The binder covered a patch of a uracil-DNA glycosylase-like domain-containing protein from Bacteroidota where a strand ran beside a helix. Isoleucine and leucine side chains gave the patch a hydrophobic center, with lysine, glutamate and glutamine around it. None of the binders described here was made or assayed, so every structure and every effect on binding is a prediction.

Target sequence: MRKIAFDPIVNKDCKVLILGTMPSEESLRKQERYGHKSNQFWRIIFTLFGEELPDSYKEKSDFLIKKNIAIWDVLESCEGKGSLDSSIKNEKPNNFKKFFKEYPQIEHIFFTSKKAEEFYKKYVGFDTKKKFITLPSPSSANARMTLDQKIEQWKILAEIVNSY

Starting minibinder, 64 residues: MFKSDEELAALTDAELIELASEAFAKANDDATSPDMRAAVYAFISSVLRELARQRRERERRDRQ

From the binder's second helix, I17, S21 and F24 lay against the hydrophobic center, E18 paired with target K131, and N28 hydrogen-bonded to target K114 and T134. From its third helix, Y41, I44, S45, L48, L51 and R55 followed the target helix bearing Q153 and E159. This sequence was the initial working design, meaning the best so far, on which each swap was made and against which it was judged.

The first trial changed R to N at position 55, in the third helix, and predicted affinity fell sharply. The arginine had formed a salt bridge with target E159, whereas the variant could not be placed reliably on the target. Asparagine is shorter and uncharged, so it probably could not replace that pairing.

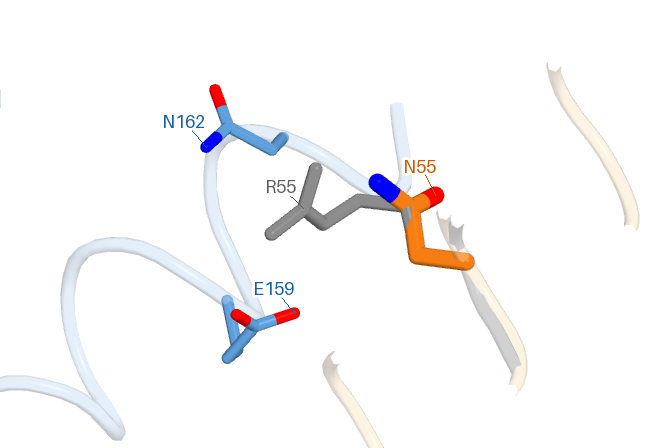
R to N at position 55, overlaid on the earlier pose, with the old side chain gray, the new one orange, and target E159 and N162 blue. Each close-up shows one of several predicted models, with close polar atoms joined by dashes; the description keeps to bonds found in a majority of the models.

Swapping L to E at position 48, also in the third helix, was computed to be unfavorable. The leucine had rested against target Q153, K155 and I156. With glutamate, the binder adopted a different pose, in which the new side chain formed a salt bridge with target R2. A charge was likely a poor match for the leucine's largely nonpolar seat.

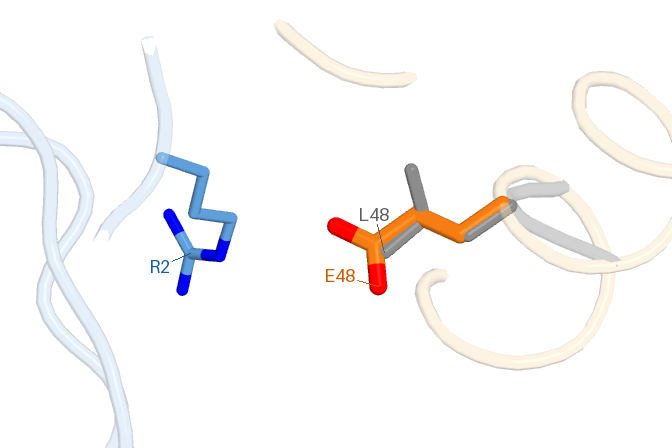
L to E at position 48 near target R2, with the old binder overlaid on the new pose.

With S to I at position 21, in the second helix, predicted affinity rose. Serine had touched target I133, and isoleucine kept that contact while also reaching target K131. A larger nonpolar group plausibly covered I133 and the hydrocarbon stem of the lysine better than a small hydroxyl could. This variant became the working design.

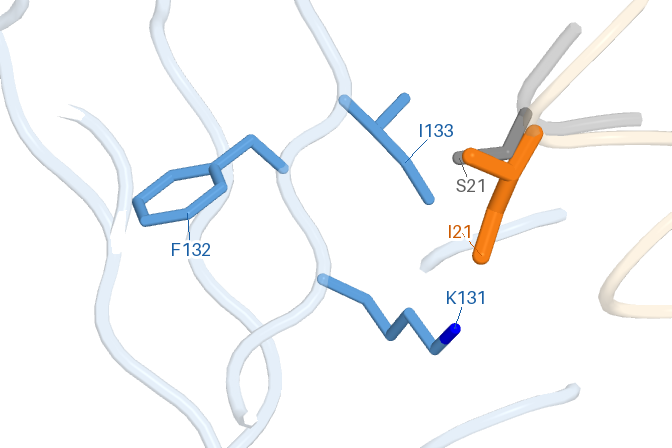
S to I at position 21, beside target K131, F132 and I133.

The next trial, D to T at position 13 in the second helix, came out ahead in the prediction. Aspartate had no lasting contact with the target, and threonine only grazed target S163. Elsewhere, binder A20 settled against target I156, and binder S45 moved its hydrogen bond from target Q153 to E152. Binder R37 no longer sat near the like charge of target R144, while binder Y41 lost its backbone hydrogen bond to Q153. The gain may have come from these wider adjustments, since the threonine's own contact explained little. The swap was kept.

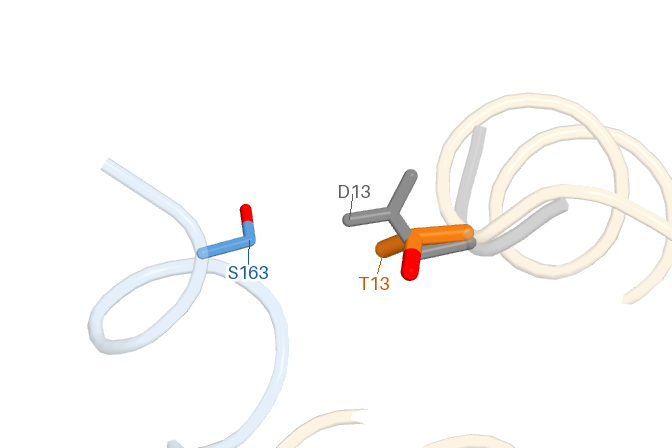
D to T at position 13, beside target S163.

Changing I to V at position 21 left predicted affinity about level. Valine met target K131 and I133 as isoleucine had, although binder S45 lost its packing against target E152. The smaller branched side chain apparently sufficed, but the working design retained isoleucine.

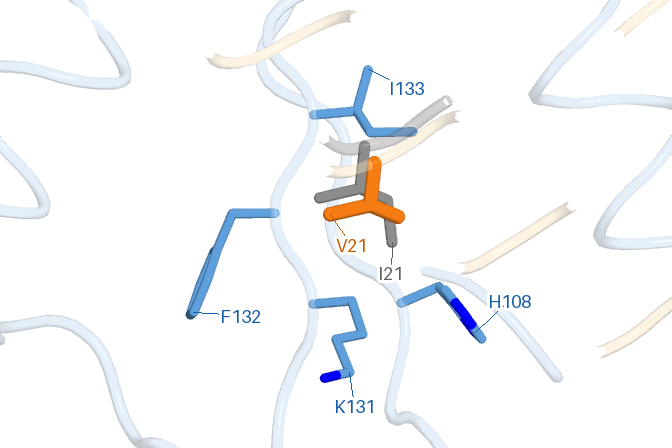
I to V at position 21, with target H108, K131, F132 and I133.

The calculation strongly disfavored D to P at position 29, in the loop between the second and third helices. The aspartate had made no persistent target contact, yet the variant had no dependable binding pose. Proline restricts the backbone and lacks an amide hydrogen, so it may have distorted the turn that aligned the two helices.

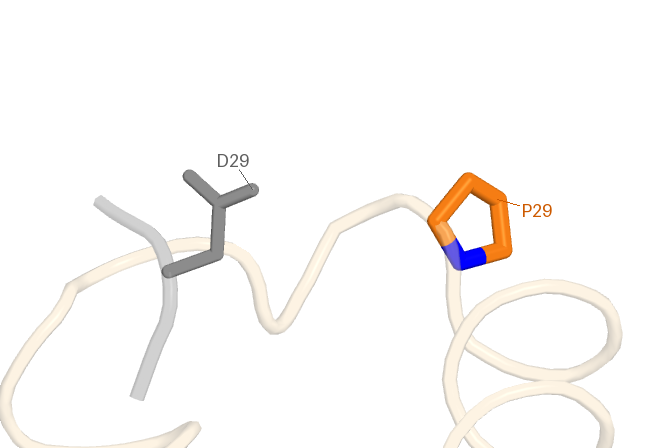
D to P at position 29, overlaid on the earlier pose, with no target residue close enough to draw.

A trial of A to M at position 52, in the third helix, came out behind in the prediction. Alanine had only brushed target E159, while methionine lay against both K155 and E159 of the target. Binder R55 also gained packing on E159, but binder S45 lost its hydrogen bond to target E152. The added bulk may have shifted how the helix sat.

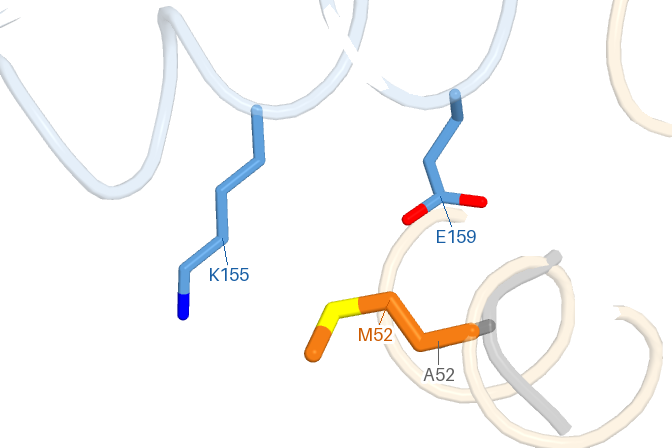
A to M at position 52, beside target K155 and E159.

Swapping A to Q at position 52 also lowered predicted affinity. Glutamine, like alanine, only skimmed target E159, and binder R55 and S45 changed just as they had with methionine. Similar results from a polar and a nonpolar side chain suggested that size was the difficulty. Alanine stayed.

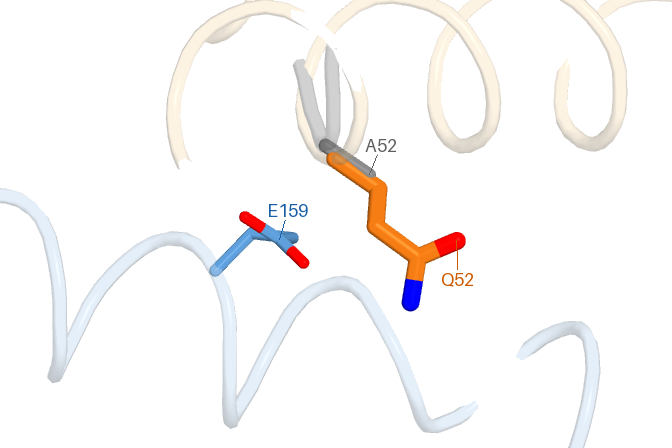
A to Q at position 52, beside target E159.

The swap of R to S at position 55 was computed to be highly unfavorable. In the working design, arginine paired with target E159 and leaned on target N162, but with serine no convincing complex emerged. Serine presumably had neither the reach nor the charge for that role.

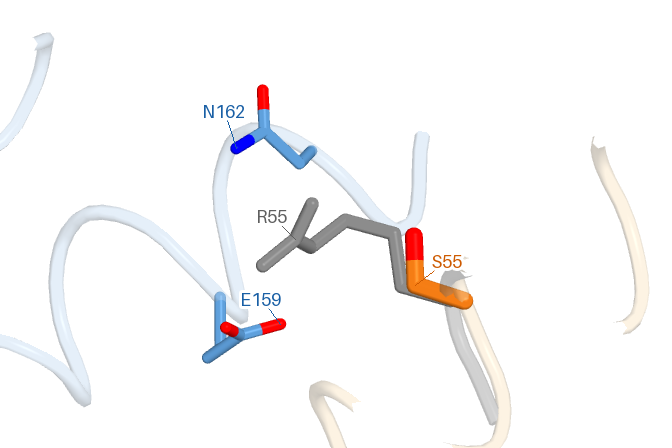
R to S at position 55, overlaid on the earlier pose near target E159 and N162.

For A to R at position 31, the prediction was essentially unchanged. Neither side chain engaged the target steadily from this loop position, which probably explained why so different a residue was tolerated. The swap was not carried forward.

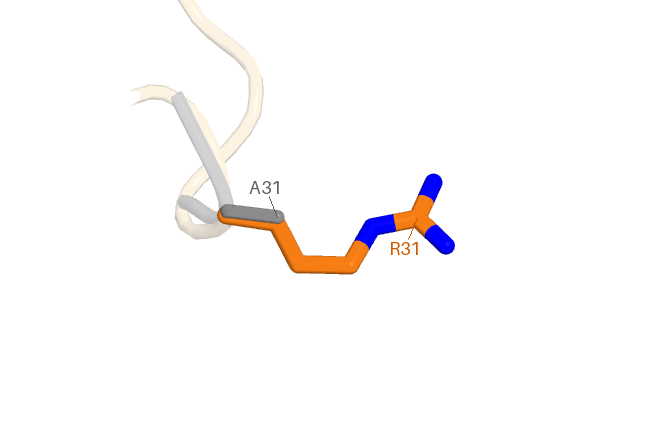
A to R at position 31, with no target residue close enough to draw.

After a swap of R to D at position 55, predicted affinity fell steeply. The arginine's contacts with target E159 and N162 gave way to a model with no trustworthy pose. Aspartate would have brought a negative charge toward E159, but neutral asparagine and serine had also fared badly, so loss of the long, positive side chain was the likelier common cause.

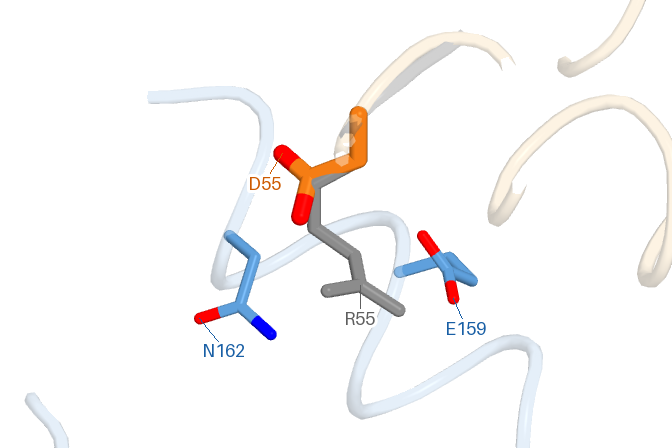
R to D at position 55, overlaid on the earlier pose near target E159 and N162.

Changing L to I at position 48 was favored by the calculation. In the working design, leucine contacted target K155 and I156, and isoleucine added target Q153. Binder Y41 regained its backbone hydrogen bond to Q153, while binder S45 lost its contacts with target E152, which were thus apparently dispensable. Branching closer to the backbone may have fitted this spot better while keeping it hydrophobic. The swap joined the working design.

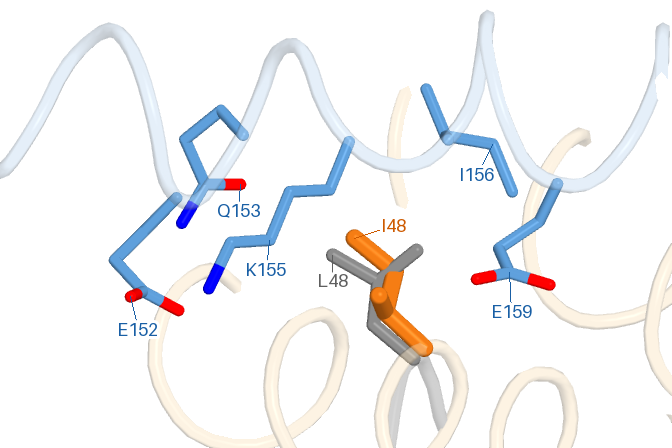
L to I at position 48, among target E152, Q153, K155, I156 and E159.

A swap of E to H at position 18, in the second helix, made little difference to predicted affinity. The salt bridge to target K131 disappeared, and histidine found no stable partner. That bridge seemed to contribute little, as is common for charge pairs exposed to water. Glutamate was retained.

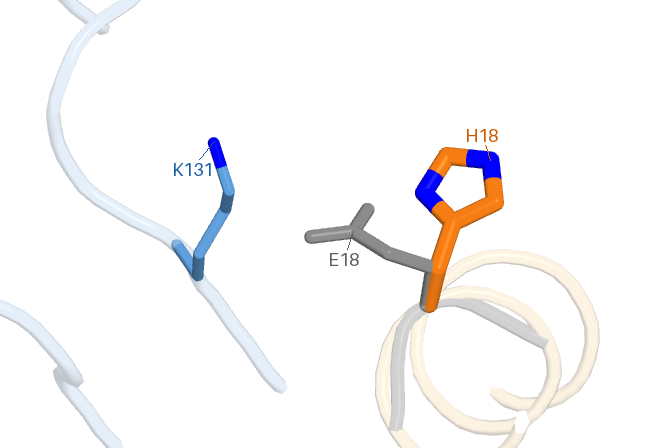
E to H at position 18, beside target K131.

The trial of I to T at position 44, in the third helix, came out about even in the prediction. A glancing contact with target Q153 became a hydrogen bond. However, binder F24 lost touch with target L135, and binder R37 again approached target R144. These changes may have offset one another, and isoleucine remained.

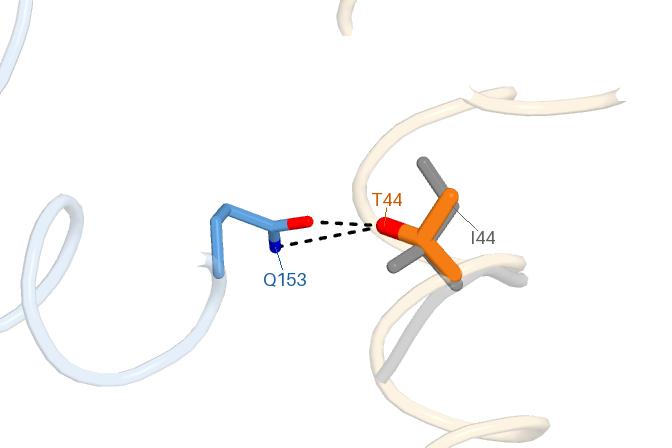
I to T at position 44, beside target Q153.

With I to F at position 21, predicted affinity fell. The ring kept the contacts with target K131 and I133 and extended to target H108, F132 and I160. Binder D30 gained a salt bridge to target K114, but binder Y41 lost its backbone hydrogen bond to target Q153. Although it touched more of the target, the ring may have been too bulky for the helices to sit as they did with isoleucine or valine.

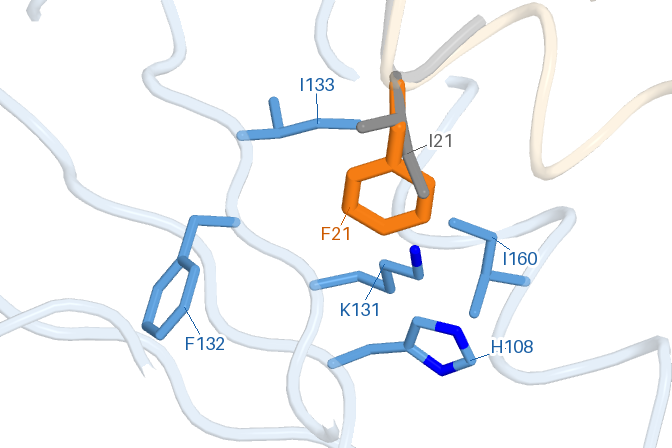
I to F at position 21, among target H108, K131, F132, I133 and I160.

Swapping Y to T at position 41, in the third helix, was computed to be roughly neutral. Tyrosine had lain against target M145 and Q153, with a backbone hydrogen bond to the latter, whereas threonine scarcely reached Q153. A salt bridge gained between binder D30 and target K114 may have compensated. The working design kept tyrosine.

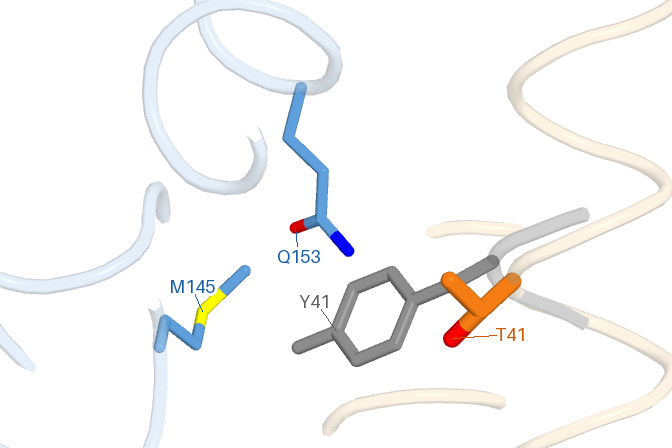
Y to T at position 41, beside target M145 and Q153.

The swap of N to W at position 28, at the end of the second helix, came out far behind in the prediction. Asparagine had nestled against target T134, hydrogen-bonded to that residue's backbone, and used its own backbone to bond with target K114. The tryptophan variant had no reliable pose. Its large ring probably could neither fit so near the strand nor reproduce the amide's hydrogen bond.

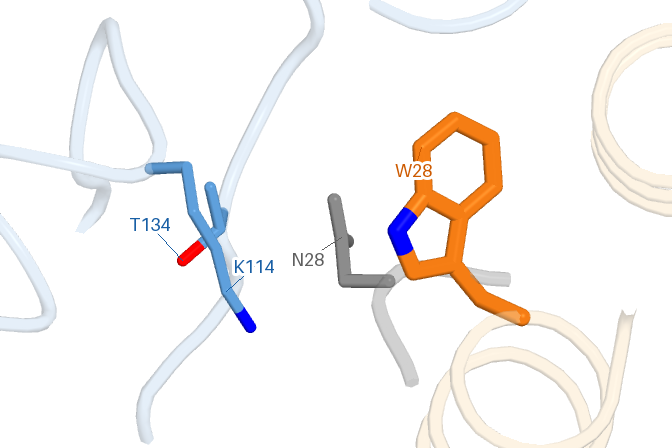
N to W at position 28, overlaid on the earlier pose near target K114 and T134.

The best design overall combined D to T at position 13, S to I at position 21 and L to I at position 48. It came out far ahead of the start in the prediction, and its interface was modelled with confidence.

Final sequence: MFKSDEELAALTTAELIELAIEAFAKANDDATSPDMRAAVYAFISSVIRELARQRRERERRDRQ

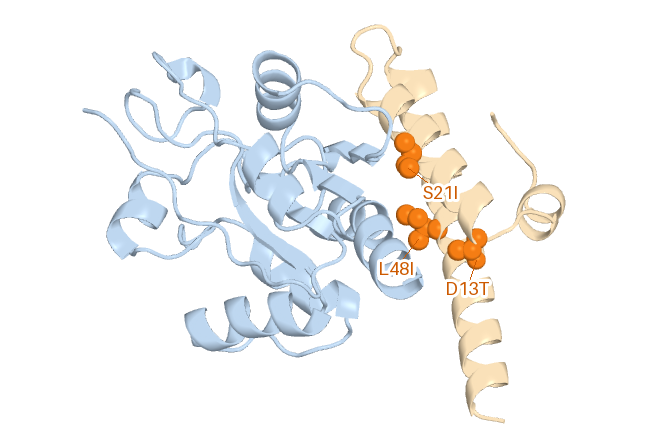
The whole final complex, with the target pale blue, the binder pale orange, and side chains that differ from the start as orange spheres.

Taken together, the predictions favored a binder with a hydrophobic middle and well-placed polar anchors. In the middle, they preferred isoleucine or valine at position 21, against target K131 and I133, and isoleucine at position 48, against target Q153, K155 and I156. Binder I17, A20, F24 and L51 completed the packing but were never varied. The apparent anchors were the long, positive R55, facing target E159, and the small amide of N28, facing the backbone of target T134. At the edges, the calculation preferred threonine to aspartate at position 13 and a small residue at position 52, while positions 18, 31, 41 and 44 each tolerated the one swap tried. The predictions argued against a short neutral or acidic residue at 55, a negative charge at 48, a bulky ring at 21 or 28, a long side chain at 52, and proline at loop position 29.